Designing a minibinder against an Enterococcus oxidase-like protein

At the end of a strand in this target sits a phenylalanine, with helices on one side and a polar loop on the other. The target is a pyridoxamine 5'-phosphate oxidase-like domain-containing protein from Enterococcus, and the binder was an 81-residue helical miniprotein. All structures and binding effects described here came from computation, not measurement.

Target sequence: MNAENMFKEMMAQQQEIALATSVEGQPNVRIVNFLYDPERKVVYFSTFKGNEKVAELQKNPKVSFTTVIKGDESDHVRVLKGIAKPSEQSLQDLAEAWVAKMPFYAEIIESGAEQLQVYEIGFDQATVISGMTFRENVAV

Starting binder: MKKKIPLVEIYKLAFDFVPARLEERGIGFSIVDLSEALDDLFKFLREKGYAPEDPNVSVTDPEKKEKLKERMIFQFRSLVN

Computed backbone of the complex, before any changes:
């Protein structure tokens, strides 16, 4: 199994990233749900328009993230150099894909999508990690 | 007799209560703030005499109310983190 296929599989299956932001050298990090679009090669996440990460990203769009490992699994993806920006895609535009991956979003989308801002993270490179020894960079 | 409310309307009200707490708290909004916003929502529903249409959902029965709150925290946490 090659690194590109592992990347796509992990991004399709894993549901959370630890998203790191920074403003004037001060880091901040939180866990968010995500959806990867393999055609546009972006990671989407959604947040309330008044959330502090919205203001942080307006000041500095540079982000890093890791997917979150669950249980005793080792498989994850790291992106060191990401750029986050408001997406032209709404949560309603992404609804089918979002609900297919995370069914619990159905009530969120039905009830309050207009109050949420969707972000997309673009990146050129990801690191795929599996087990104790597999670590490969993938060009995106 | 209580007024029936569909689940979707409870969620629409959460989109009033949660952002109100977010605006009030600002920086440092946490799961505790989310939990308090949902408590305010459930108190509002009880005081107004609303009963969910779905019999598996309740804002008065302690066990069902806690299950709904836990589900909503799970659904909303990514949006407020």
């Amino acid at each position: 199994m090659n690194a590109e296929n592992m990347f796509k599989e992990m991004m399709a299956q894993q549901q959370e990233i630890a998203l790191a932001t920074s403003v004037e050298g001060q880091p901040n990090v939180r866990i968010v749900n995500f959806l990867y679009d393999p055609e546009r090669k972006v990671v989407y996440f959604s947040t309330f328009k008044g959330n502090e990460k919205v203001a942080e990203l307006q000041k500095n769009p540079k982000v890093s993230f890791t997917t979150v490992i669950k249980g005793d699994e080792s498989d994850h993806v790291r992106v060191l150099k990401g750029i986050a920006k408001p997406s032209e895609q709404s949560l309603q535009d992404l609804a089918e894909a979002w609900v297919a991956k995370m069914p619990f979003y159905a009530e969120i989308i039905e009830s309050g999508a207009e109050q949420l801002q969707v972000y997309e993270i673009g990146f050129d490179q990801a690191t795929v990690i599996s087990g104790m020894t597999f670590r490969e960079n993938v060009a995106v | 007799m209580k007024k029936k409310i569909p689940l979707v309307e409870i969620y629409k009200l959460a989109f009033d209560f949660v952002p109100a707490r977010l605006e009030e708290r600002g920086i440092g909004f946490s799961i505790v703030d989310l939990s308090e916003a949902l408590d305010d929502l459930f108190k509002f529903l009880r005081e107004k005499g609303y009963a969910p249409e779905d019999p598996n959902v309740s804002v008065t029965d302690p066990e069902k109310k806690e299950k709904l709150k836990e589900r909503m925290i799970f659904q909303f946490r990514s949006l407020v983190n």

That phenylalanine is the target's Phe48. At the start, the binder's first helix met it with Phe15, Val18, Pro19 and Leu22, and its third helix with Phe76, Leu79 and Val80. Both helices also reached the target's helical stretch from Phe104 to Gln115. A script chose the mutations, all of them in the binder, and applied each set to the best design so far.

Trial 1. The first variant was V8N/V18F/R71M/S78L, and the predicted verdict was strongly destabilizing for binding. In the binder's third helix, methionine could not keep Arg71's salt bridge to the target's Glu107. Leu78 touched more of the target than serine had, but gave up a hydrogen bond to the backbone of target Asn33. Position 8 also lost its backbone bond to target Ser111, while Phe18 simply stayed against target Phe48. The lost polar links may have outweighed the added bulk.

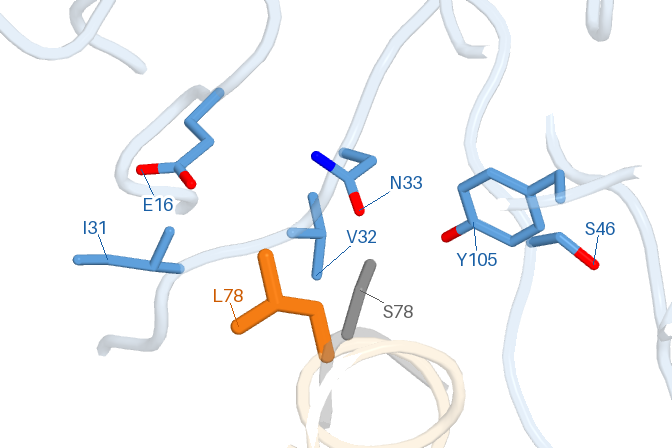
S78L near target Glu16, Ile31, Val32 and Asn33, with the old side chain gray, the new one orange and target residues blue. These views use one predicted model apiece and draw its polar contacts as dashes; only those that persist from model to model count as bonds in the text.

Trial 2. In terms of predicted binding, K12Y/F76L/R77K/V80E was a long step backward. The variant could not be placed reliably on the target, so its contacts were unknown. The binder's Phe76 and Val80 had both rested against target Phe48, and shrinking one while charging the other plausibly spoiled that nonpolar patch.

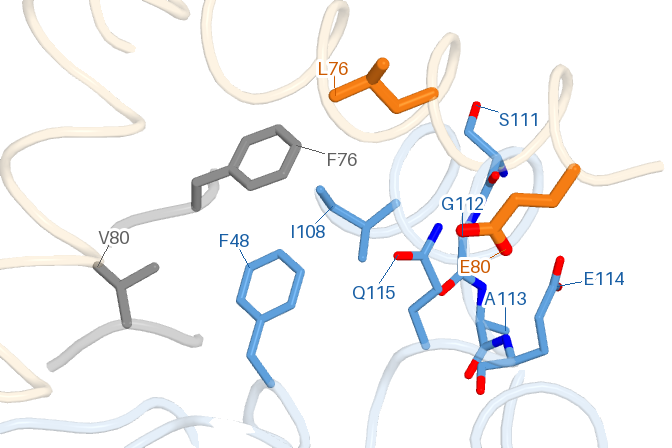
V80E and F76L, with the variant laid onto the earlier design's pose, near target Phe48, Ile108 and Gln115.

Trial 3. The L22V/R71L/F74W/L79Q variant's computed affinity fell sharply. The binder's Leu79 had nestled among target Ser46, Phe48, Ile108 and Leu116. Glutamine kept the backbone bonds there and added hydrogen bonds to target Ser46 and Tyr105, but no longer lay against the Phe48 ring or Ile108, probably a poor trade in so greasy a pocket. The binder's shorter Val22 also fell away from the target, and Leu71 could form no salt bridge.

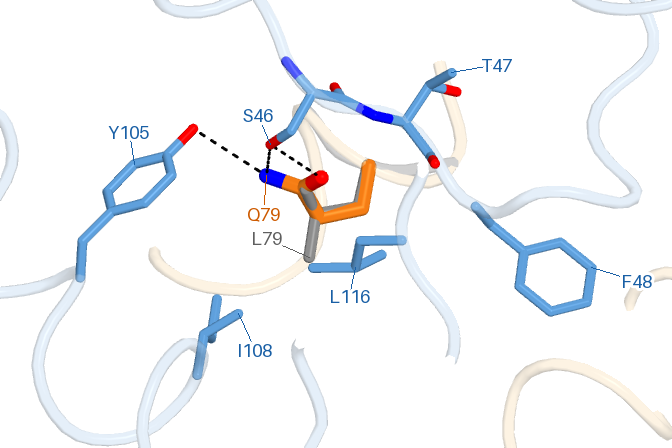
L79Q among target Ser46, Thr47, Phe48, Tyr105, Ile108 and Leu116.

Trial 4. With S30A/F74P present, the binder's hold was predicted to loosen. Its loop position 30 made no lasting contact before or after. Its Phe74, however, had leaned on target Phe104, which proline only grazed. Losing that aromatic pairing, and placing a helix breaker in the third helix, seemed the likelier cause.

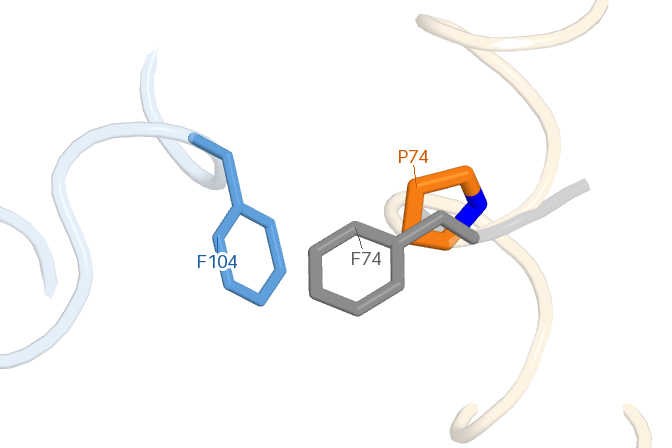
F74P beside target Phe104.

Trial 5. Y11R/F15W/V18K/L79V, compared with the best design so far, was predicted to reduce affinity greatly. The binder's Phe15 had fitted among target Phe48, Ile108, Ser111, Gly112, Gln115 and Leu116. Tryptophan kept only Phe48, suggesting that it was too large for the slot. The binder's Lys18 left the interface, and Val79 lost its side-chain contact with target Phe48 and Ile108. A new salt bridge from binder Arg11 to target Glu107 did not rescue the variant.

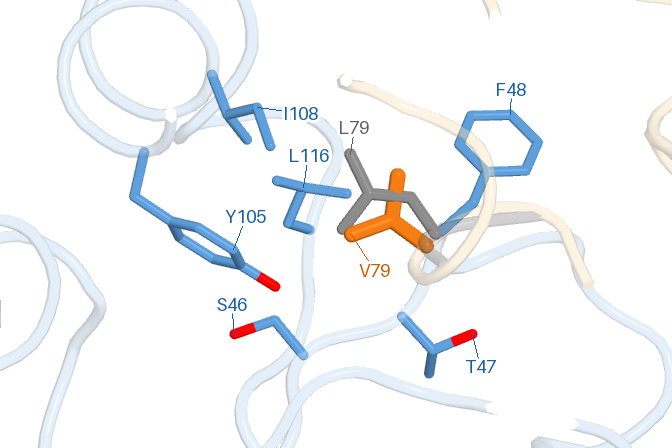
L79V with target Ser46, Thr47, Phe48, Ile108 and Leu116.

Trial 6. It seemed from the prediction that Q75R/L79P left affinity far lower. No trustworthy binding arrangement emerged. The backbone of binder Leu79 had hydrogen-bonded to target Thr47 and Phe48, and proline, which lacks an amide hydrogen and distorts helices, could have disrupted that geometry. The long, charged arginine at binder position 75 may have contributed too.

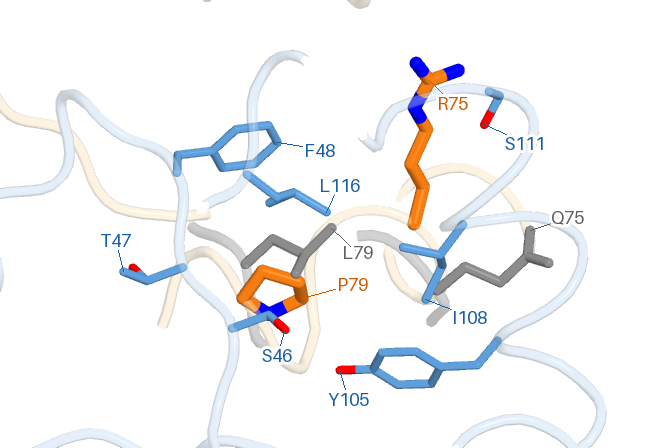
L79P and Q75R near target Thr47, Phe48, Tyr105 and Ile108.

Trial 7. Next came P19A/Q75L, with a predicted verdict of stabilizing for binding. The binder's Gln75 had hydrogen-bonded to target Glu107 and the Phe104 backbone, whereas leucine made nonpolar contact with Phe104, Glu107 and Ile108. In the first helix, Ala19 kept touching target Phe48 and reached Gln115, which also gained a hydrogen bond from binder Asp16. Removing a proline may have let that helix settle better. Both mutations were carried forward.

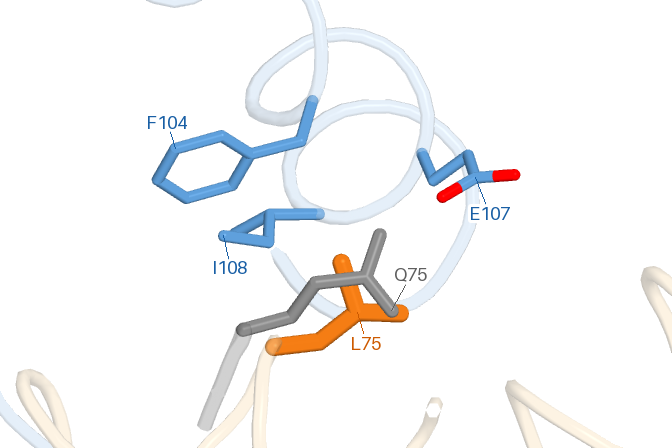
Q75L against target Phe104, Glu107 and Ile108.

Trial 8. For modelled binding, Y11L/A19E/R77L/L79V was a step back from the best design so far. The binder's Glu19 added a hydrogen bond to target Gln115, its Leu11 still met target Glu107, and position 77 was out of steady contact either way. The clearest loss was at binder position 79, where valine no longer reached target Ser46 or Ile108 and probably underfilled the pocket.

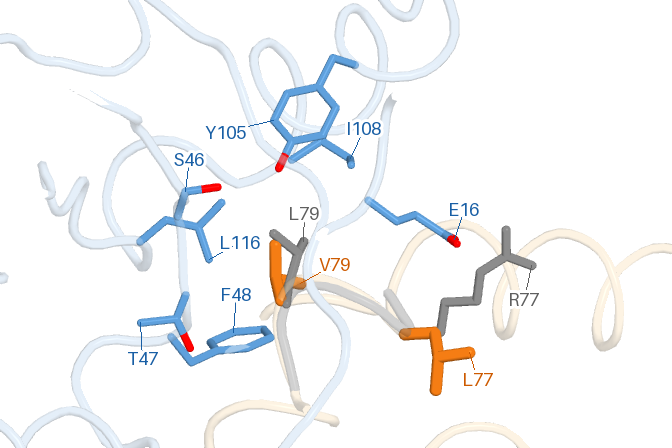
L79V and R77L with target Glu16, Ser46, Phe48, Ile108 and Leu116.

Trial 9. The F44Y/L75Q variant's predicted affinity was essentially maintained. The binder's position 44, in its second helix, lay outside the interface. Restoring glutamine at position 75 restored the hydrogen bonds to target Phe104 and Glu107, so this partly polar spot apparently accepted either residue. That hinted that P19A had mattered more to the earlier gain, although it was never tested alone. The best design so far kept Leu75.

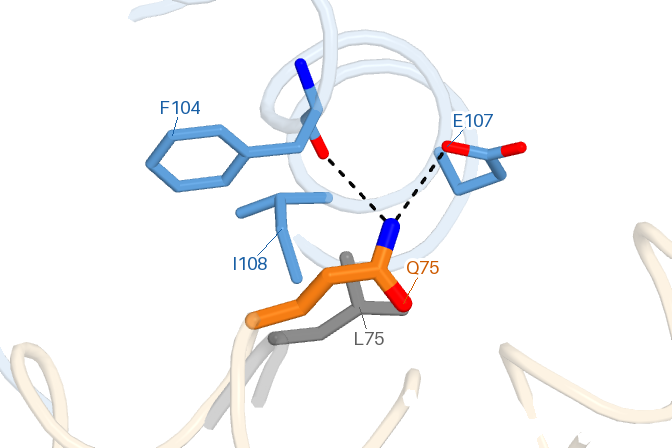
L75Q beside target Phe104, Glu107 and Ile108.

Trial 10. Given Y11F/L22S/F74Y/L75K, the binder's grip was expected to weaken markedly. Its Lys75 formed a salt bridge with target Glu107 but lost Ile108, while Tyr74 stayed against target Phe104. In the first helix, the small, polar Ser22 let go of target Phe48, and Phe11 only brushed target Glu107 and Ser111. Extra charge pairing apparently could not replace the lost nonpolar contact.

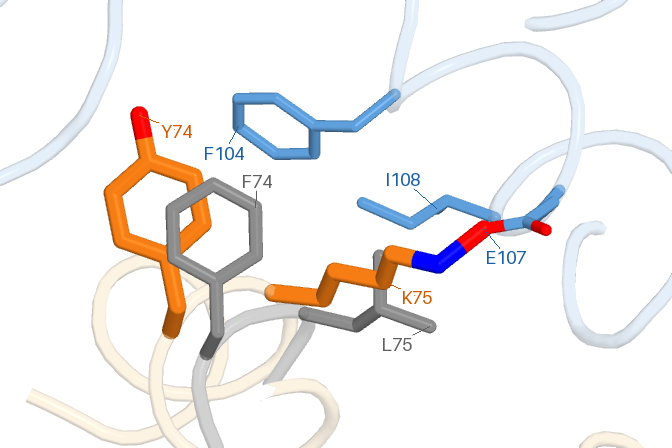
L75K and F74Y near target Phe104, Glu107 and Ile108.

Trial 11. D16P/A20E/L22I/I27K was predicted to enhance affinity over the best design so far. The binder's Ile22 held on to target Phe48 and also reached Gly50. In the following loop, Lys27 lay against target Glu52, which isoleucine had scarcely met. The opposite charges may have helped, though no salt bridge appeared. The binder's Pro16 gave up the hydrogen bond to target Gln115, and Glu20 stayed clear of the target. No single mutation could be credited, and all four were carried forward.

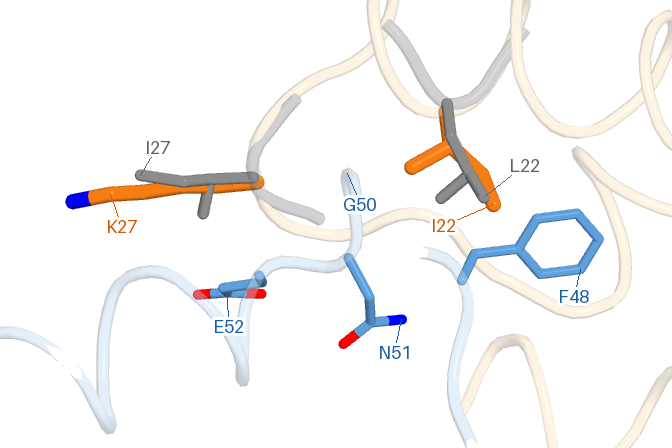
L22I and I27K along target Phe48, Gly50, Asn51 and Glu52.

Trial 12. Y11L/E70Q appeared to leave computed affinity lower. The binder's Leu11 touched target Glu107 as tyrosine had, and position 70 had no stable contact in either form. Binder Phe15 did slip away from target Ile108, but the contacts at the mutated positions did not explain the decline.

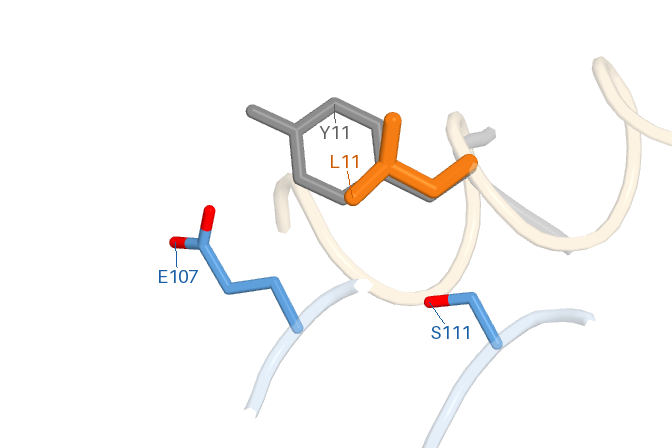
Y11L near target Glu107 and Ser111.

Trial 13. For L75W/L79T, the predicted verdict was heavily destabilizing for binding. The binder's bulky Trp75 left target Phe104 for Trp98, Met102, Ile108 and Ile109. Its smaller, more polar Thr79 kept the backbone bonds but lost target Ser46 and Ile108. Binder Phe15 also parted from target Ile108 and Ser111, suggesting that the new contacts came at the expense of the overall fit.

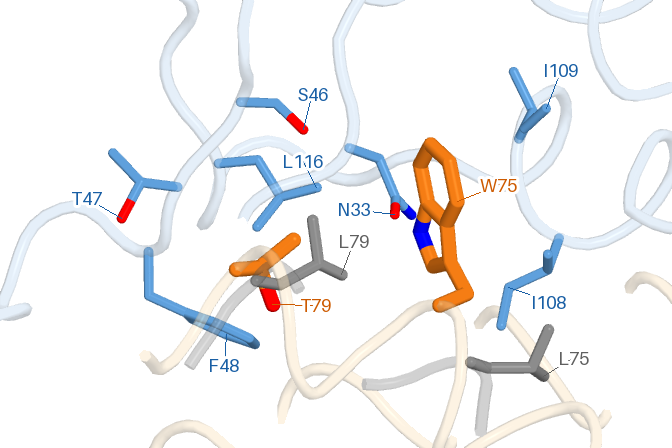
L79T and L75W with target Thr47, Phe48, Ile108, Ile109 and Leu116.

Trial 14. In predicted binding, P16A/E23R was neither a gain nor a loss. Both positions sat on the fringe of the binder's first helix. Ala16 skimmed target Gln115 just as proline had, and position 23 traded a faint touch on target Gly50 for one on Gln115. Proline thus seemed unnecessary at position 16, though it stayed in the best design so far.

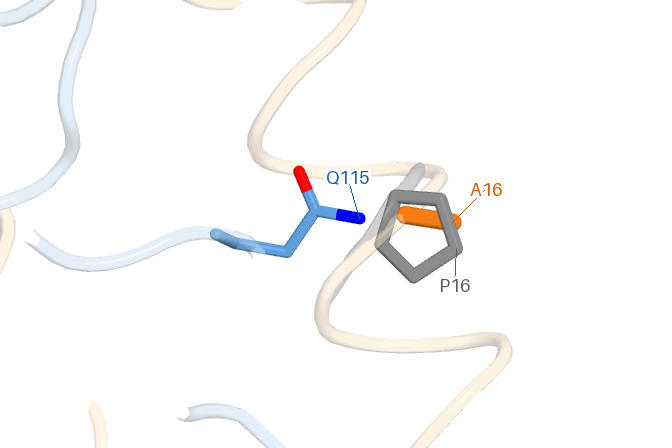
P16A beside target Gln115.

Trial 15. The modelled affinity of Y11H/K27S/L79I/N81Q decreased steeply. Despite being leucine's isomer, the binder's Ile79 lost target Ser46 and Ile108 along with the backbone bond to Thr47, which suggested that shape mattered as well as greasiness. At the binder's C-terminus, the longer Gln81 lost asparagine's hydrogen bond to the backbone of target Ile31. New hydrogen bonds from binder His11 and Ser27 to target Glu107 and Glu52, respectively, did not compensate.

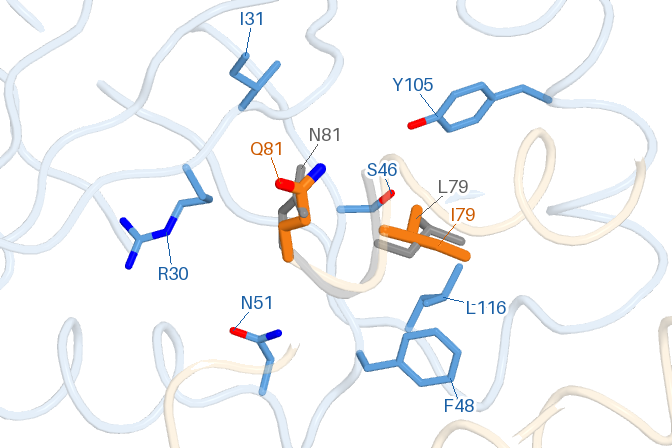
L79I and N81Q near target Arg30, Ile31, Ser46, Phe48, Asn51 and Leu116.

Trial 16. With V8K/I31V in place, the binder's hold was predicted to stay about the same. Its Lys8, in the first helix, formed salt bridges with target Glu107 and Glu110, but its Arg71 lost the bridge to Glu107. One pairing may simply have replaced another, and exposed salt bridges often add little in water. Binder position 31 made no steady contact, and neither mutation was kept.

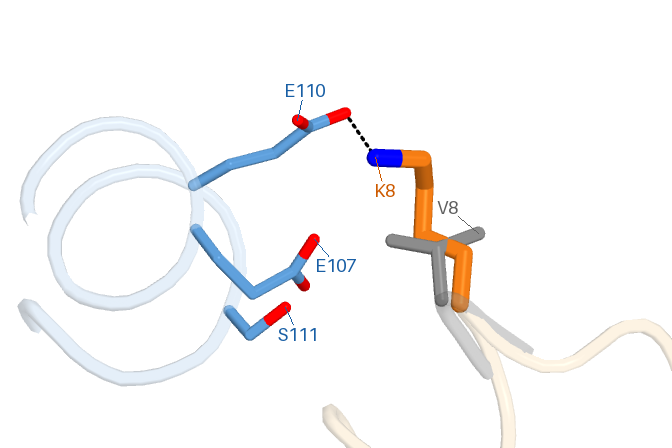
V8K with target Glu107, Glu110 and Ser111.

Trial 17. G28Y/R71H/F76Y/L79F was predicted to cut affinity severely relative to the best design so far. The binder's Phe79 kept all of leucine's contacts and added target Tyr105, so any cost there was not evident. The visible losses lay elsewhere. Binder Tyr28 dropped glycine's backbone bond to target Glu52, perhaps because the loop needed glycine's flexibility. Binder Tyr76 only grazed target Phe48, and His71 offered target Glu107 a hydrogen bond in place of a salt bridge.

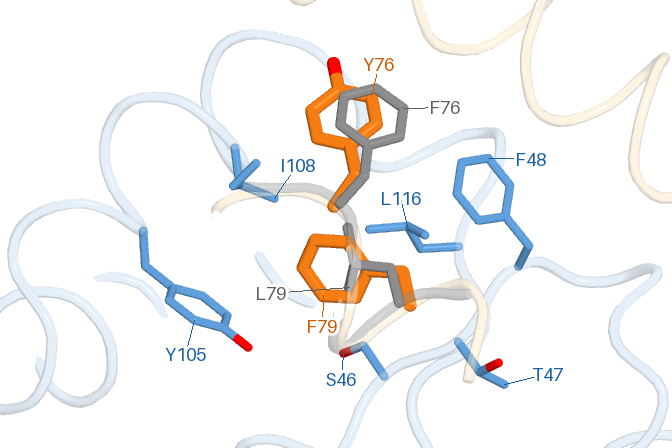
L79F and F76Y among target Ser46, Phe48, Tyr105, Ile108 and Leu116.

Trial 18. It seemed that M1G/Y11L left predicted affinity about where it was. The binder's first residue lay outside the interface, and Leu11 again preserved the contact with target Glu107. Leucine therefore looked tolerable here, and the decline in trial 12 may have owed more to E70Q or to that particular combination. Neither mutation was adopted.

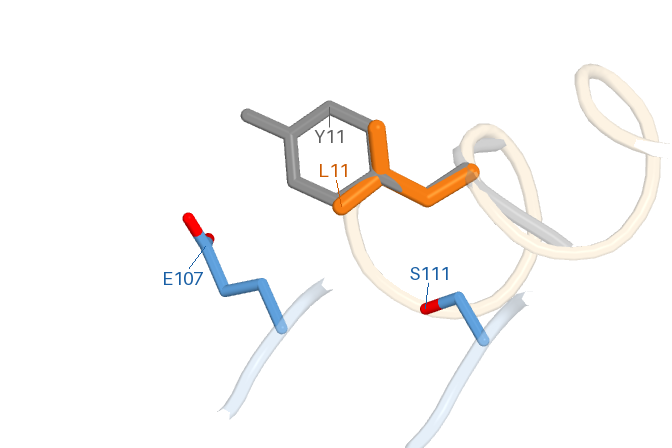
Y11L alongside target Glu107 and Ser111.

The overall best design was the one from trial 11, carrying D16P/P19A/A20E/L22I/I27K/Q75L. It was predicted to bind better than the starting design, and its interface was modelled with confidence.

Final binder: MKKKIPLVEIYKLAFPFVAERIEERGKGFSIVDLSEALDDLFKFLREKGYAPEDPNVSVTDPEKKEKLKERMIFLFRSLVN

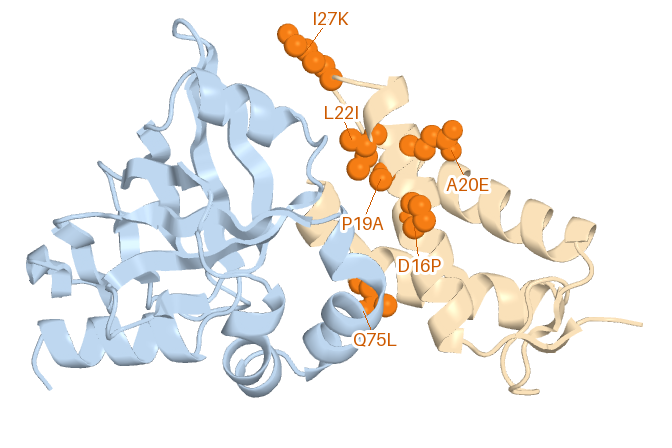
The whole final complex, with the target pale blue, the binder pale orange and side chains that differ from the start as orange spheres.

What did this target want? The predictions favored nonpolar cover around its Phe48, Ile108 and Leu116, centered on the binder's Phe15 and Leu79. Every variant that replaced either fared worse, although each carried other mutations too. Around that core, they favored keeping the binder's Val18, Phe76 and Val80, with alanine at 19 and leucine or isoleucine at 22. Opposite the target's Phe104, they favored an aromatic ring at binder position 74 and a medium-sized, uncharged residue, leucine or glutamine, at 75.

At the rim, the favored designs kept the binder's Arg71 near target Glu107, Lys27 and Gly28 beside target Glu52, and Ser78 and Asn81 bonded to the backbone of the target's strand. Binder positions 8, 11, 16 and 23 appeared more forgiving. The predictions argued against proline in the binder's third helix, tryptophan at 15 or 75, small residues at 22, and polar or beta-branched residues at 79. Above all, they disfavored giving up snug nonpolar contact for an extra hydrogen bond or salt bridge.